# Antibody Loops on a RelE-Family Toxin: Worked Questions

The target is a type II toxin-antitoxin system mRNA interferase toxin of the RelE/StbE family, from a bacterial candidate phylum.

Target sequence: MKSIQYSPEFIKRWKRVPKNIKQKAIVKEKLFRQNCFHPSLKTHKLKGELSYQWAYSIDYHWRIVFYLNGNKAIFTTVGTHSVYK

Starting antibody Fv, heavy chain (HC) and light chain (LC): VH: DVQLQESGPSLVKPSQTLSLTCSVTGDSIAYDLWSWIRKFPGNRLEYMGYVFYDGTTFYNPSLKSRISITRDTSKNQYYLDLNSVTTEDTATYYCANSNLEYWGQGTLVTVSA VL: DIVLTQSPATLSVTPGNSVSLSCRASQSVERDLHWYQQKSHESPRLLIKYADELHSGIPSRFSGSGSGTDFTLSINSVETEDFGMYFCQQGDTFLVTFGGGTKLEIK

In silico complex, binder last:
Amino acid sequence: MKSIQYSPEFIKRWKRVPKNIKQKAIVKEKLFRQNCFHPSLKTHKLKGELSYQWAYSIDYHWRIVFYLNGNKAIFTTVGTHSVYK
Amino acid sequence: DVQLQESGPSLVKPSQTLSLTCSVTGDSIAYDLWSWIRKFPGNRLEYMGYVFYDGTTFYNPSLKSRISITRDTSKNQYYLDLNSVTTEDTATYYCANSNLEYWGQGTLVTVSA
Amino acid sequence: DIVLTQSPATLSVTPGNSVSLSCRASQSVERDLHWYQQKSHESPRLLIKYADELHSGIPSRFSGSGSGTDFTLSINSVETEDFGMYFCQQGDTFLVTFGGGTKLEIK
């Protein structure tokens, strides 16, 4: 099971996430802790990112961006489709 | 909508621990970040810290050795403990949600011998 | 710590006139700057979030502007219910900080 660390940017953006999306995100995070590539997460590699970041789906619109460092996952941001910029 | 309410003693003696409870309704504390803020006489606001949904905390460095923020998700409550208080800790104490949109009504705590 | 400096400390205004309140940050907070009103014996009330977003239920006579280090709260046609303290707050860092406040009072 990987440990999760939350970046300052993730904490800041979490404050703007709607309540119903926060609830879904916590459920998906439990799946992420079991397997960050669980099929229902639809985890995919981001294009053009120097740090080789990944994103997984909270729902159709909302994503969490992370990278892996050994046994740790670092959550870097959360948002909608514009989060990939 | 989210409602928050502070409770605890209004008078604490110097050197004792100030202990407050924030009771939350309309949202689960298990899904967000929950804060404590205080307002001193003279209208100065100070952010004290938060507890995050995974149980991790952040404390204002000015309070680090004295402050503890904890939670009980089964009661939907989170708590402030401030150790070794002095008269300079006299303030109105507020709990608030992550974006500081919803605040409790505030509780005045006086530190006096 | 990010220091927020509000000016003026006190602003006297006749109801019906317009005012602007300043908040300056010691370093860029981008747009993570928020405005609150606080009346005597009440909790702070969020007015403007993220520099210029009017919070739900707040009258449209309130508006915000700015980014980086310089921010303004504007009140068009001040009403008697608007008198009280106004605070800015930054959320760009883990340590949230508040300005010292501006007291808006009747002239």

Every structure and every outcome below is computed by a prediction model; none is measured. Residues are counted sequentially along each chain. "The parent" always means the best design so far, which at first is the starting design.

## The second heavy-chain loop

Q: HC Thr56 sits in CDR-H2. What does the change HC p.Thr56Ser do to the parent?

A: The variant comes out ahead in the prediction, so Ser56 is carried forward. The contacts do not explain why. Thr56 has no steady contact with the target, and neither does Ser56 when it first appears. The two side chains are both small and carry a hydroxyl; serine simply lacks a methyl group. The gain is therefore best taken as an observation without a visible cause at the interface.

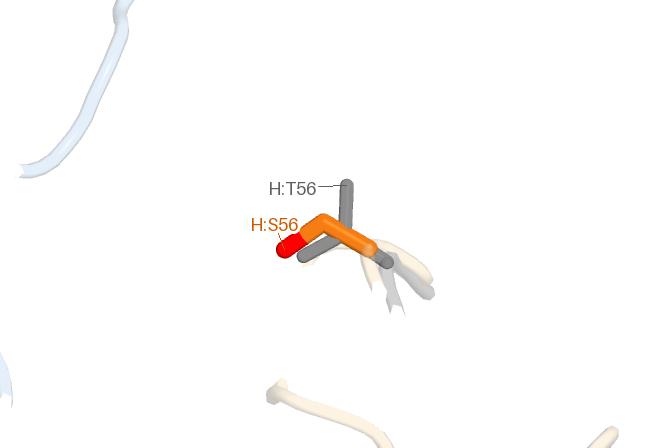
Close-up of HC p.Thr56Ser, with the old side chain in gray and the new one in orange; no target residue is close enough to be drawn. Throughout, dashed lines are the polar contacts of just the one model drawn; the text follows the consensus of the predictions, so the two can differ.

Q: Two positions earlier in the same loop, HC Asp54 lies against the target's Tyr6. What follows from HC p.Asp54Ser?

A: A large predicted gain, and Ser54 joins the parent. Serine stays against Tyr6 and adds a hydrogen bond to it. Nearby, HC Ser56 now reaches Tyr6 as well. On the light chain, Glu30 forms a salt bridge with the target's Lys12, and Phe94 touches Ser7. There are costs: HC Asp27 no longer lies against Lys19, and HC Tyr53 loses its contact with Tyr6. A likely reason for the gain is that a small, neutral, polar residue suits the tyrosine better than a charged one.

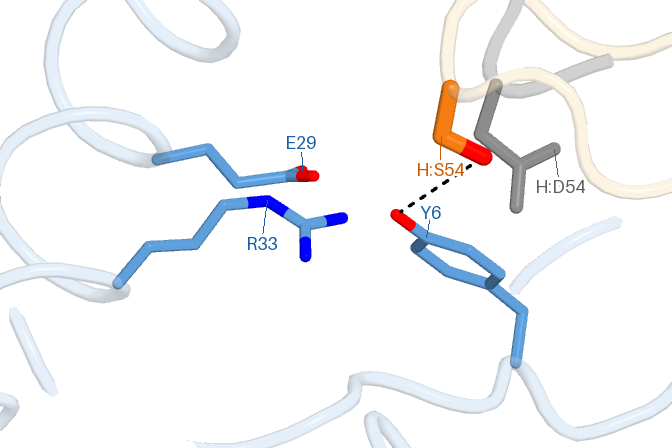
Close-up of HC p.Asp54Ser, with target residues Tyr6, Glu29 and Arg33 drawn.

## CDR-H3 and the start of CDR-H2

Q: HC Ser98, in CDR-H3, sits at the edge of contact with the target's Lys15 and Lys22. How does HC p.Ser98Asn fare?

A: It falls far behind the parent in the prediction, and Ser98 stays. Yet Asn98 touches the same two lysines just as lightly as serine does. The one recorded loss is elsewhere, where HC Tyr50 gives up its contact with the target's Ile11. Asparagine is the bulkier residue, so crowding is possible, but the contacts alone do not account for so large a loss.

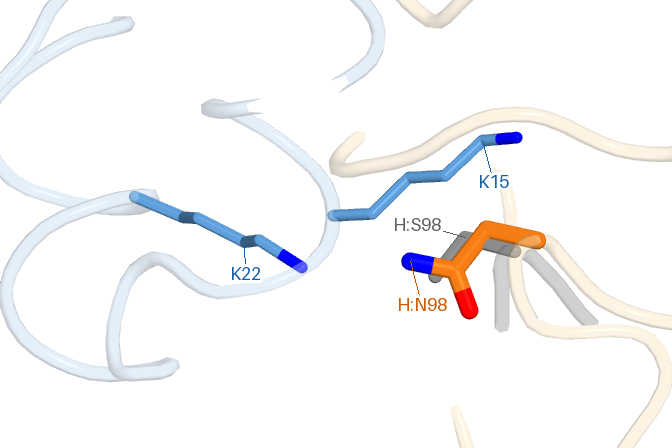
Close-up of HC p.Ser98Asn, with target residues Lys15 and Lys22 drawn.

Q: HC Tyr50 opens CDR-H2 and rests against the target's Ile11. What does HC p.Tyr50Leu do?

A: The variant is far inferior by the score, and the parent keeps Tyr50. Leu50 has no steady contact with the target, so the touch on Ile11 disappears. HC Leu33 does gain a contact with Trp14, but HC Phe52 loses its own contact with that same tryptophan, and LC Phe94 lets go of Ser7. Leucine is greasy too, which suggests that the size of the tyrosine ring matters here, not just its hydrophobic character.

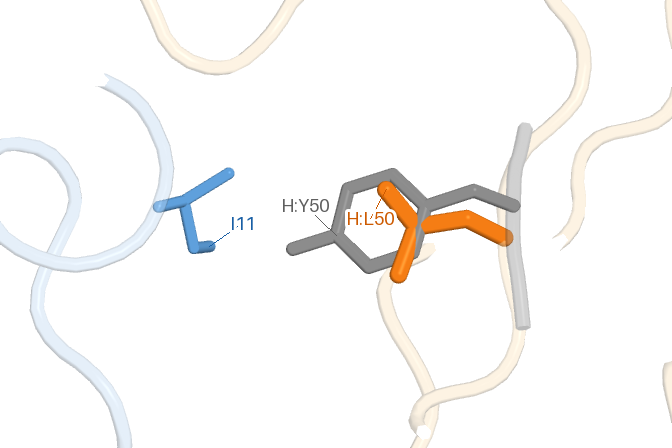
Close-up of HC p.Tyr50Leu, with target residue Ile11 drawn.

## Where both chains meet the target

Q: Two changes now come together: HC p.Ser56Val in CDR-H2, where Ser56 lies against Tyr6, and LC p.Gly91Tyr in CDR-L3, where Gly91 lightly touches Lys12 and Lys15. What is the result?

A: A large predicted loss; neither change is kept. Val56 still lies against Tyr6, while Tyr91 settles against Lys15. LC Asp32 also gains a salt bridge with Lys12. Against that, LC Phe94 loses both Ser7 and Ile11. A big ring where glycine had no side chain may disturb its neighbor Phe94, but with two changes made at once, the loss cannot be assigned to either.

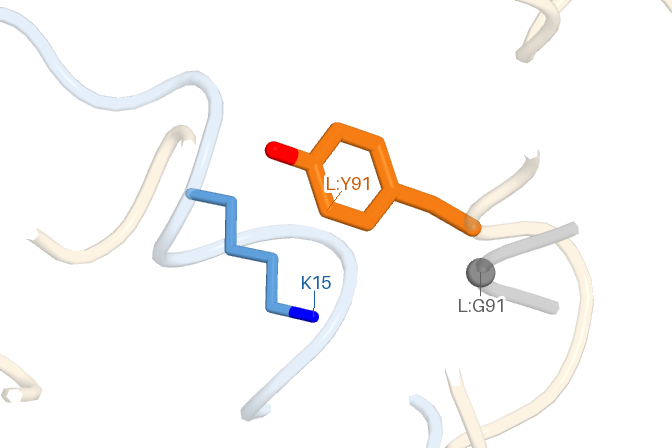
Close-up of LC p.Gly91Tyr, with target residue Lys15 drawn.

Q: HC Tyr31, in CDR-H1, rests on the target's Gln23 and Ile26. LC Glu53, in CDR-L2, forms a salt bridge with Arg16. What happens with HC p.Tyr31Gly and LC p.Glu53Arg together?

A: The pair lands far behind the parent in the prediction and is dropped. Gly31 keeps only a faint touch on Trp14, Lys22 and Ile26. Arg53 has no steady contact at all. The second change puts a positive charge opposite the target's positive Arg16, where repulsion is to be expected. Still, both sites lose contact, and this variant cannot show how much each contributes.

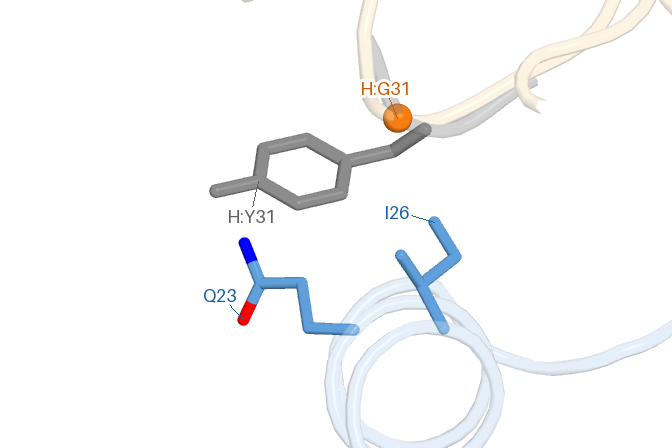
Close-up of HC p.Tyr31Gly, with target residues Gln23 and Ile26 drawn.

Q: In CDR-L3, LC Asp92 makes a salt bridge with the target's Lys12, and LC Phe94 lies against Ser7, Pro8 and Ile11. What do LC p.Asp92Tyr and LC p.Phe94Tyr do as a pair?

A: The variant is inferior by the score, though not by the widest of margins, and the parent is unchanged. Tyr92 holds Lys12 only through a hydrogen bond from its backbone, and Tyr94 keeps Pro8 alone. LC Glu30 also loses its salt bridge with Lys12. On the heavy chain, Ser54 loses its hydrogen bond to Tyr6 and Ser56 its contact there, while Leu33 gains Lys15, Tyr53 gains Tyr6 and Ser98 gains a hydrogen bond to Lys22. Losing negative charge beside a lysine probably hurts, but the two changes are not separated.

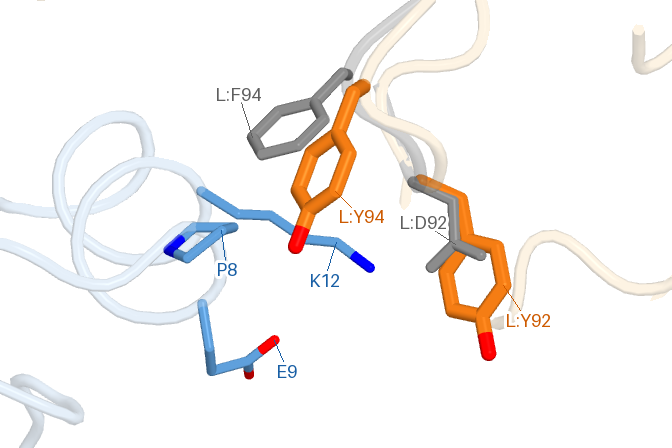
Close-up of LC p.Asp92Tyr and LC p.Phe94Tyr, the old binder laid onto the new pose, with target residues Pro8, Glu9 and Lys12 drawn.

## CDR-H2, CDR-H1 and the light chain's CDR-L2

Q: HC Phe52 rests on the target's Tyr6, Phe10, Ile11 and Trp14. Its neighbor HC Tyr53 touches Trp14, Ile26 and Glu29, with a hydrogen bond to Glu29. What becomes of the design with HC p.Phe52Leu and HC p.Tyr53Asn?

A: It suffers a large predicted loss, and both aromatic residues stay in the parent. The model no longer settles on a dependable placement, so there are no new contacts to read. The pair takes two rings away from a largely hydrophobic and aromatic patch, which plausibly weakens the predicted grip, but the variant does not say which ring matters more.

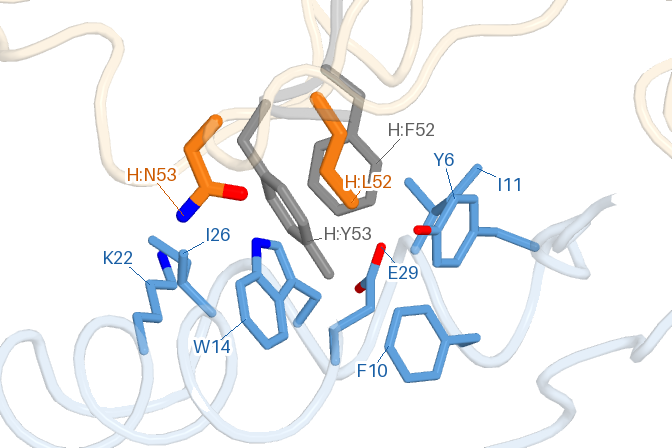
Close-up of HC p.Phe52Leu and HC p.Tyr53Asn, with target residues Tyr6, Phe10, Ile11, Trp14, Lys22, Ile26 and Glu29 drawn.

Q: HC Asp32, in CDR-H1, forms a salt bridge with the target's Lys22, lies against it, and hydrogen-bonds to Trp14. What does HC p.Asp32Thr do?

A: This single change is far inferior by the score, and Asp32 remains. Again the model finds no placement it can trust, so whatever Thr32 might touch is unknown. Threonine is polar but uncharged and cannot make a salt bridge with Lys22, which is the likeliest reason for the loss.

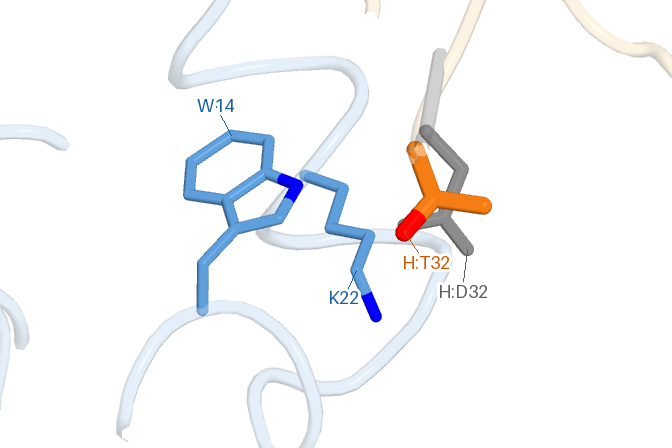
Close-up of HC p.Asp32Thr, with target residues Trp14 and Lys22 drawn.

Q: HC Gly26, in CDR-H1, brushes the target's Lys19, and LC Tyr50, in CDR-L2, lies against Arg16. How do HC p.Gly26Leu and LC p.Tyr50Trp fare together?

A: They come out far behind in the prediction, and the parent stands. No reliable placement emerges, so the new contacts at both sites are unreadable. Leucine brings bulk where glycine had none, and tryptophan enlarges an existing ring. Which of these does the damage, or whether both do, is left open here.

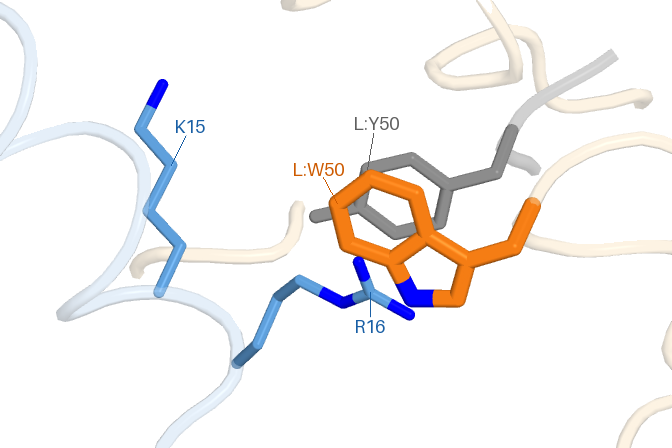
Close-up of LC p.Tyr50Trp, with target residues Lys15 and Arg16 drawn.

Q: What if LC Tyr50 alone is altered, by LC p.Tyr50His?

A: A large predicted loss follows, and Tyr50 is retained. His50 gives up the tyrosine's contact with Arg16 and makes a hydrogen bond to it instead. The heavy chain suffers as well: Asp32 loses its hydrogen bond to Trp14, Ser54 its hydrogen bond to Tyr6, and Ser56 its contact with Tyr6. Histidine's smaller ring may cover Arg16 less well, and the hydrogen bond does not appear to make up for that.

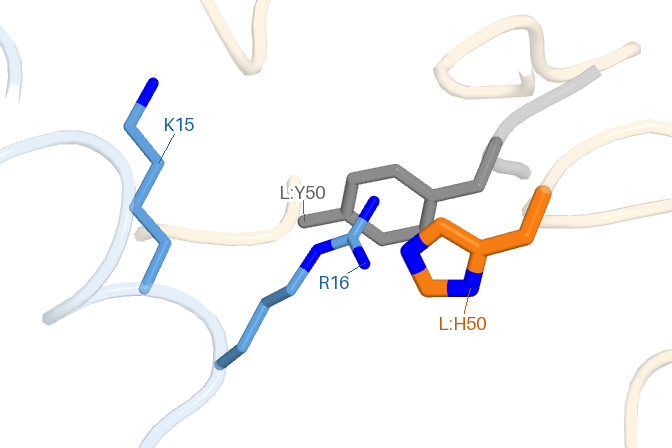
Close-up of LC p.Tyr50His, with target residues Lys15 and Arg16 drawn.

## CDR-H1 and the light-chain loops

Q: Two aromatic residues are now replaced by acids: HC p.Tyr31Asp, where the tyrosine touches Gln23 and Ile26, and LC p.Phe94Asp, where the phenylalanine touches Ser7, Pro8 and Ile11. What is the outcome?

A: The variant comes out ahead in the prediction, and both changes enter the parent. Asp31 keeps Ile26 but not Gln23, and Asp94 only grazes Pro8 and Ile11. Elsewhere, HC Tyr53 gains Tyr6 and HC Ser98 gains a hydrogen bond to Lys22, while Ser54 loses its hydrogen bond to Tyr6 and Ser56 its contact there. Extra negative charge may suit a target surface rich in lysine, although neither new acid shows a salt bridge here. The gain belongs to the pair, not to either change alone.

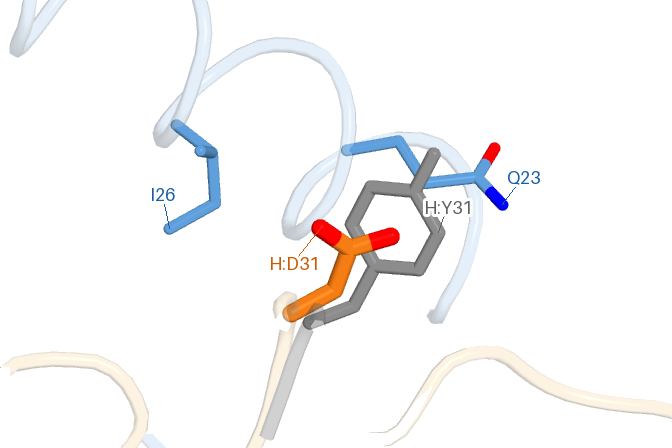
Close-up of HC p.Tyr31Asp, with target residues Gln23 and Ile26 drawn.

Q: With Asp31 now beside it, is HC Asp32 still needed? The test is HC p.Asp32Ser.

A: The variant is far inferior by the score, so Asp32 stays. Ser32 only skims Trp14 and Lys22, losing the salt bridge and the hydrogen bond. Asp31 partly steps in, with a salt bridge to Lys19 and a backbone hydrogen bond to Trp14, and HC Asn99 hydrogen-bonds to the backbone of Lys15. These gains do not rescue the prediction, which suggests that the negative charge facing Lys22 is hard to replace from next door.

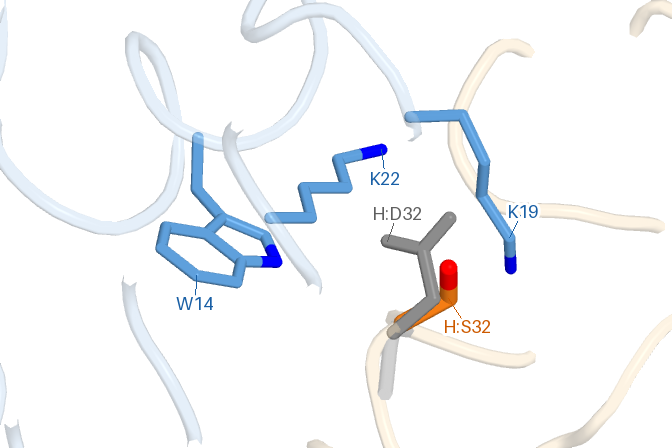
Close-up of HC p.Asp32Ser, with target residues Trp14, Lys19 and Lys22 drawn.

Q: LC p.Tyr50Trp returns, this time as the only change. What does it do?

A: It brings a predicted loss, a plain one, and the parent keeps Tyr50. Trp50 still lies against Arg16, and HC Leu33 even gains a contact with Lys15. The contacts therefore do not explain the result. All they show is that touching Arg16 with a large ring is not enough to match tyrosine.

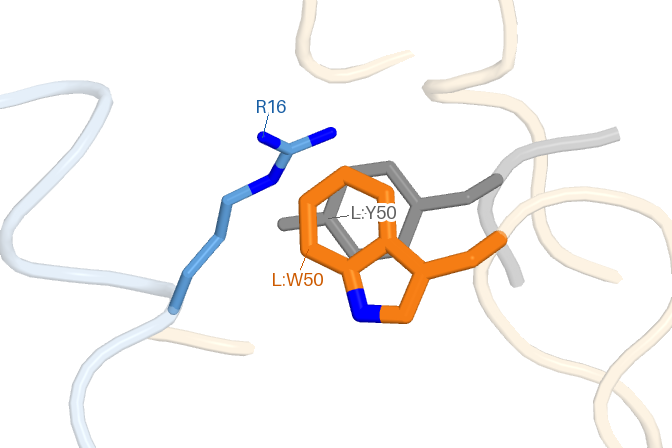
Close-up of LC p.Tyr50Trp, with target residue Arg16 drawn.

## The aromatic pair of CDR-H2

Q: HC Tyr53 now touches Tyr6, Trp14, Ile26 and Glu29 and hydrogen-bonds to Glu29. What happens with HC p.Tyr53Leu combined with LC p.Tyr50His?

A: The pair finishes far behind the parent in the prediction and is not kept. Leu53 holds on to Tyr6, Trp14 and Ile26 but loses Glu29 entirely. His50 both touches and hydrogen-bonds to Arg16. Asp31 gains a backbone hydrogen bond to Trp14, a salt bridge with Lys19 and a contact with Lys22, while Ser54 loses Tyr6 and Ser98 its hydrogen bond to Lys22. Leucine cannot hydrogen-bond to Glu29 through its side chain, a plausible part of the loss, but histidine's share is not separated here.

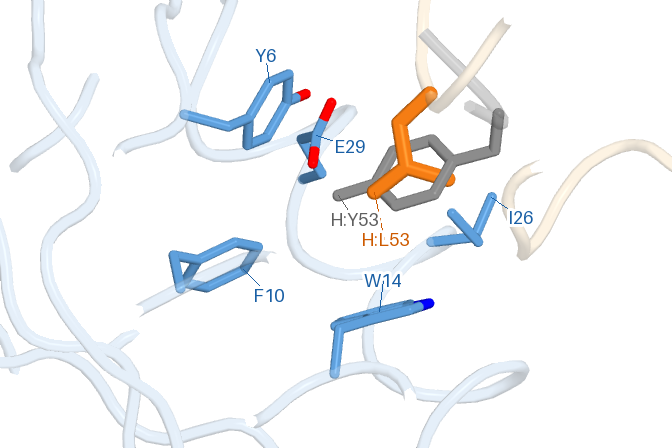
Close-up of HC p.Tyr53Leu, with target residues Tyr6, Phe10, Trp14, Ile26 and Glu29 drawn.

Q: HC p.Tyr53Phe keeps the ring and removes only the hydroxyl. Is the ring enough?

A: No: this is a large predicted loss, and Tyr53 remains. Phe53 keeps Tyr6, Trp14 and Ile26, yet its contact and hydrogen bond with Glu29 are gone. Ser28 and Asp31 gain backbone hydrogen bonds, to Lys19 and Trp14 respectively, and Asp31 also touches Lys19. In exchange, Asp32 loses its hydrogen bond to Trp14 and Ser98 its hydrogen bond to Lys22. The missing hydroxyl, and with it the link to Glu29, is the likely cause.

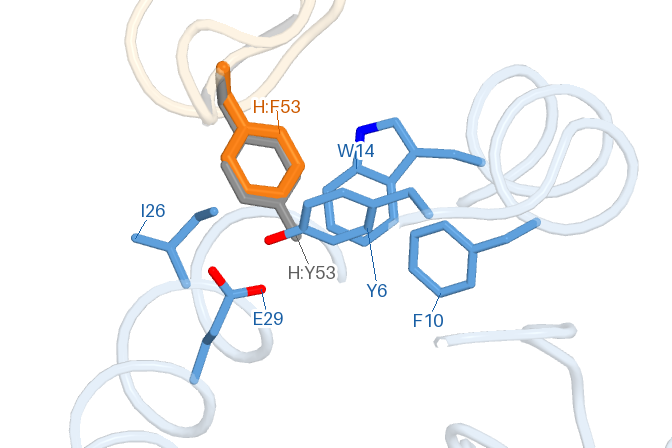
Close-up of HC p.Tyr53Phe, with target residues Tyr6, Phe10, Trp14, Ile26 and Glu29 drawn.

Q: Finally, HC p.Phe52Gly removes the ring that rests on Tyr6, Phe10, Ile11 and Trp14, while LC p.Val96Leu slightly enlarges a CDR-L3 residue that grazes Lys15. How does the pair do?

A: It is far inferior by the score, and the parent is unchanged. The model offers no dependable placement, so neither new residue's contacts can be read. Glycine has no side chain to cover the four target residues that Phe52 touches, which makes it the more obvious suspect, though the variant does not isolate it.

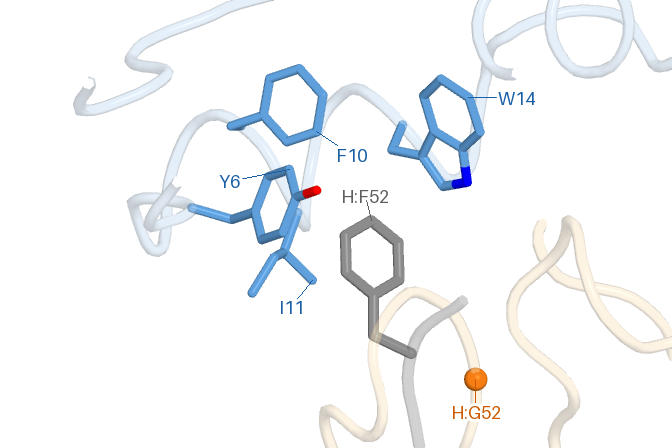
Close-up of HC p.Phe52Gly, with target residues Tyr6, Phe10, Ile11 and Trp14 drawn.

The best design overall is thus the parent that carries HC p.Thr56Ser, HC p.Asp54Ser, HC p.Tyr31Asp and LC p.Phe94Asp. It comes out far ahead of the starting design in the prediction.

Final design, HC and LC: VH: DVQLQESGPSLVKPSQTLSLTCSVTGDSIADDLWSWIRKFPGNRLEYMGYVFYSGSTFYNPSLKSRISITRDTSKNQYYLDLNSVTTEDTATYYCANSNLEYWGQGTLVTVSA VL: DIVLTQSPATLSVTPGNSVSLSCRASQSVERDLHWYQQKSHESPRLLIKYADELHSGIPSRFSGSGSGTDFTLSINSVETEDFGMYFCQQGDTDLVTFGGGTKLEIK

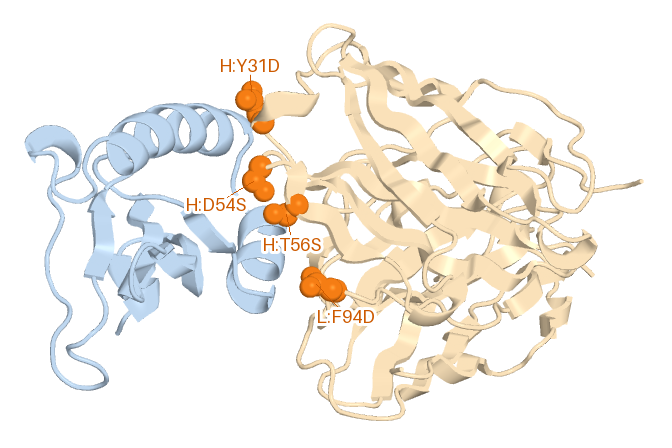
The whole final complex, with the target in pale blue, the binder in pale orange, and the side chains that differ from the start as orange spheres.

## What this target wants from a binder

The predictions favor an aromatic core in CDR-H2 flanked by negative charge. HC Tyr53 should stay a tyrosine: phenylalanine alone fails to match it, which points to the hydroxyl and Glu29. HC Phe52 covers Tyr6, Phe10, Ile11 and Trp14, and both variants that replace it fall far behind, though always alongside another change. HC Tyr50 needs more than leucine against Ile11.

At HC 32 an acid is favored, facing Lys22; threonine and serine both lose heavily. LC Asp92 and LC Glu53 pair with Lys12 and Arg16, and replacing them with an uncharged or a positive residue accompanies losses, each time in a combined variant. LC Tyr50 is favored over both histidine and tryptophan beside Arg16.

Small serines are favored at HC 54 and 56, and HC Ser98 should not grow to asparagine. Acids at HC 31 and LC 94 are favored as a pair. What to avoid, then, is losing the acid at HC 32, placing positive charge near Arg16, and trimming the CDR-H2 aromatics.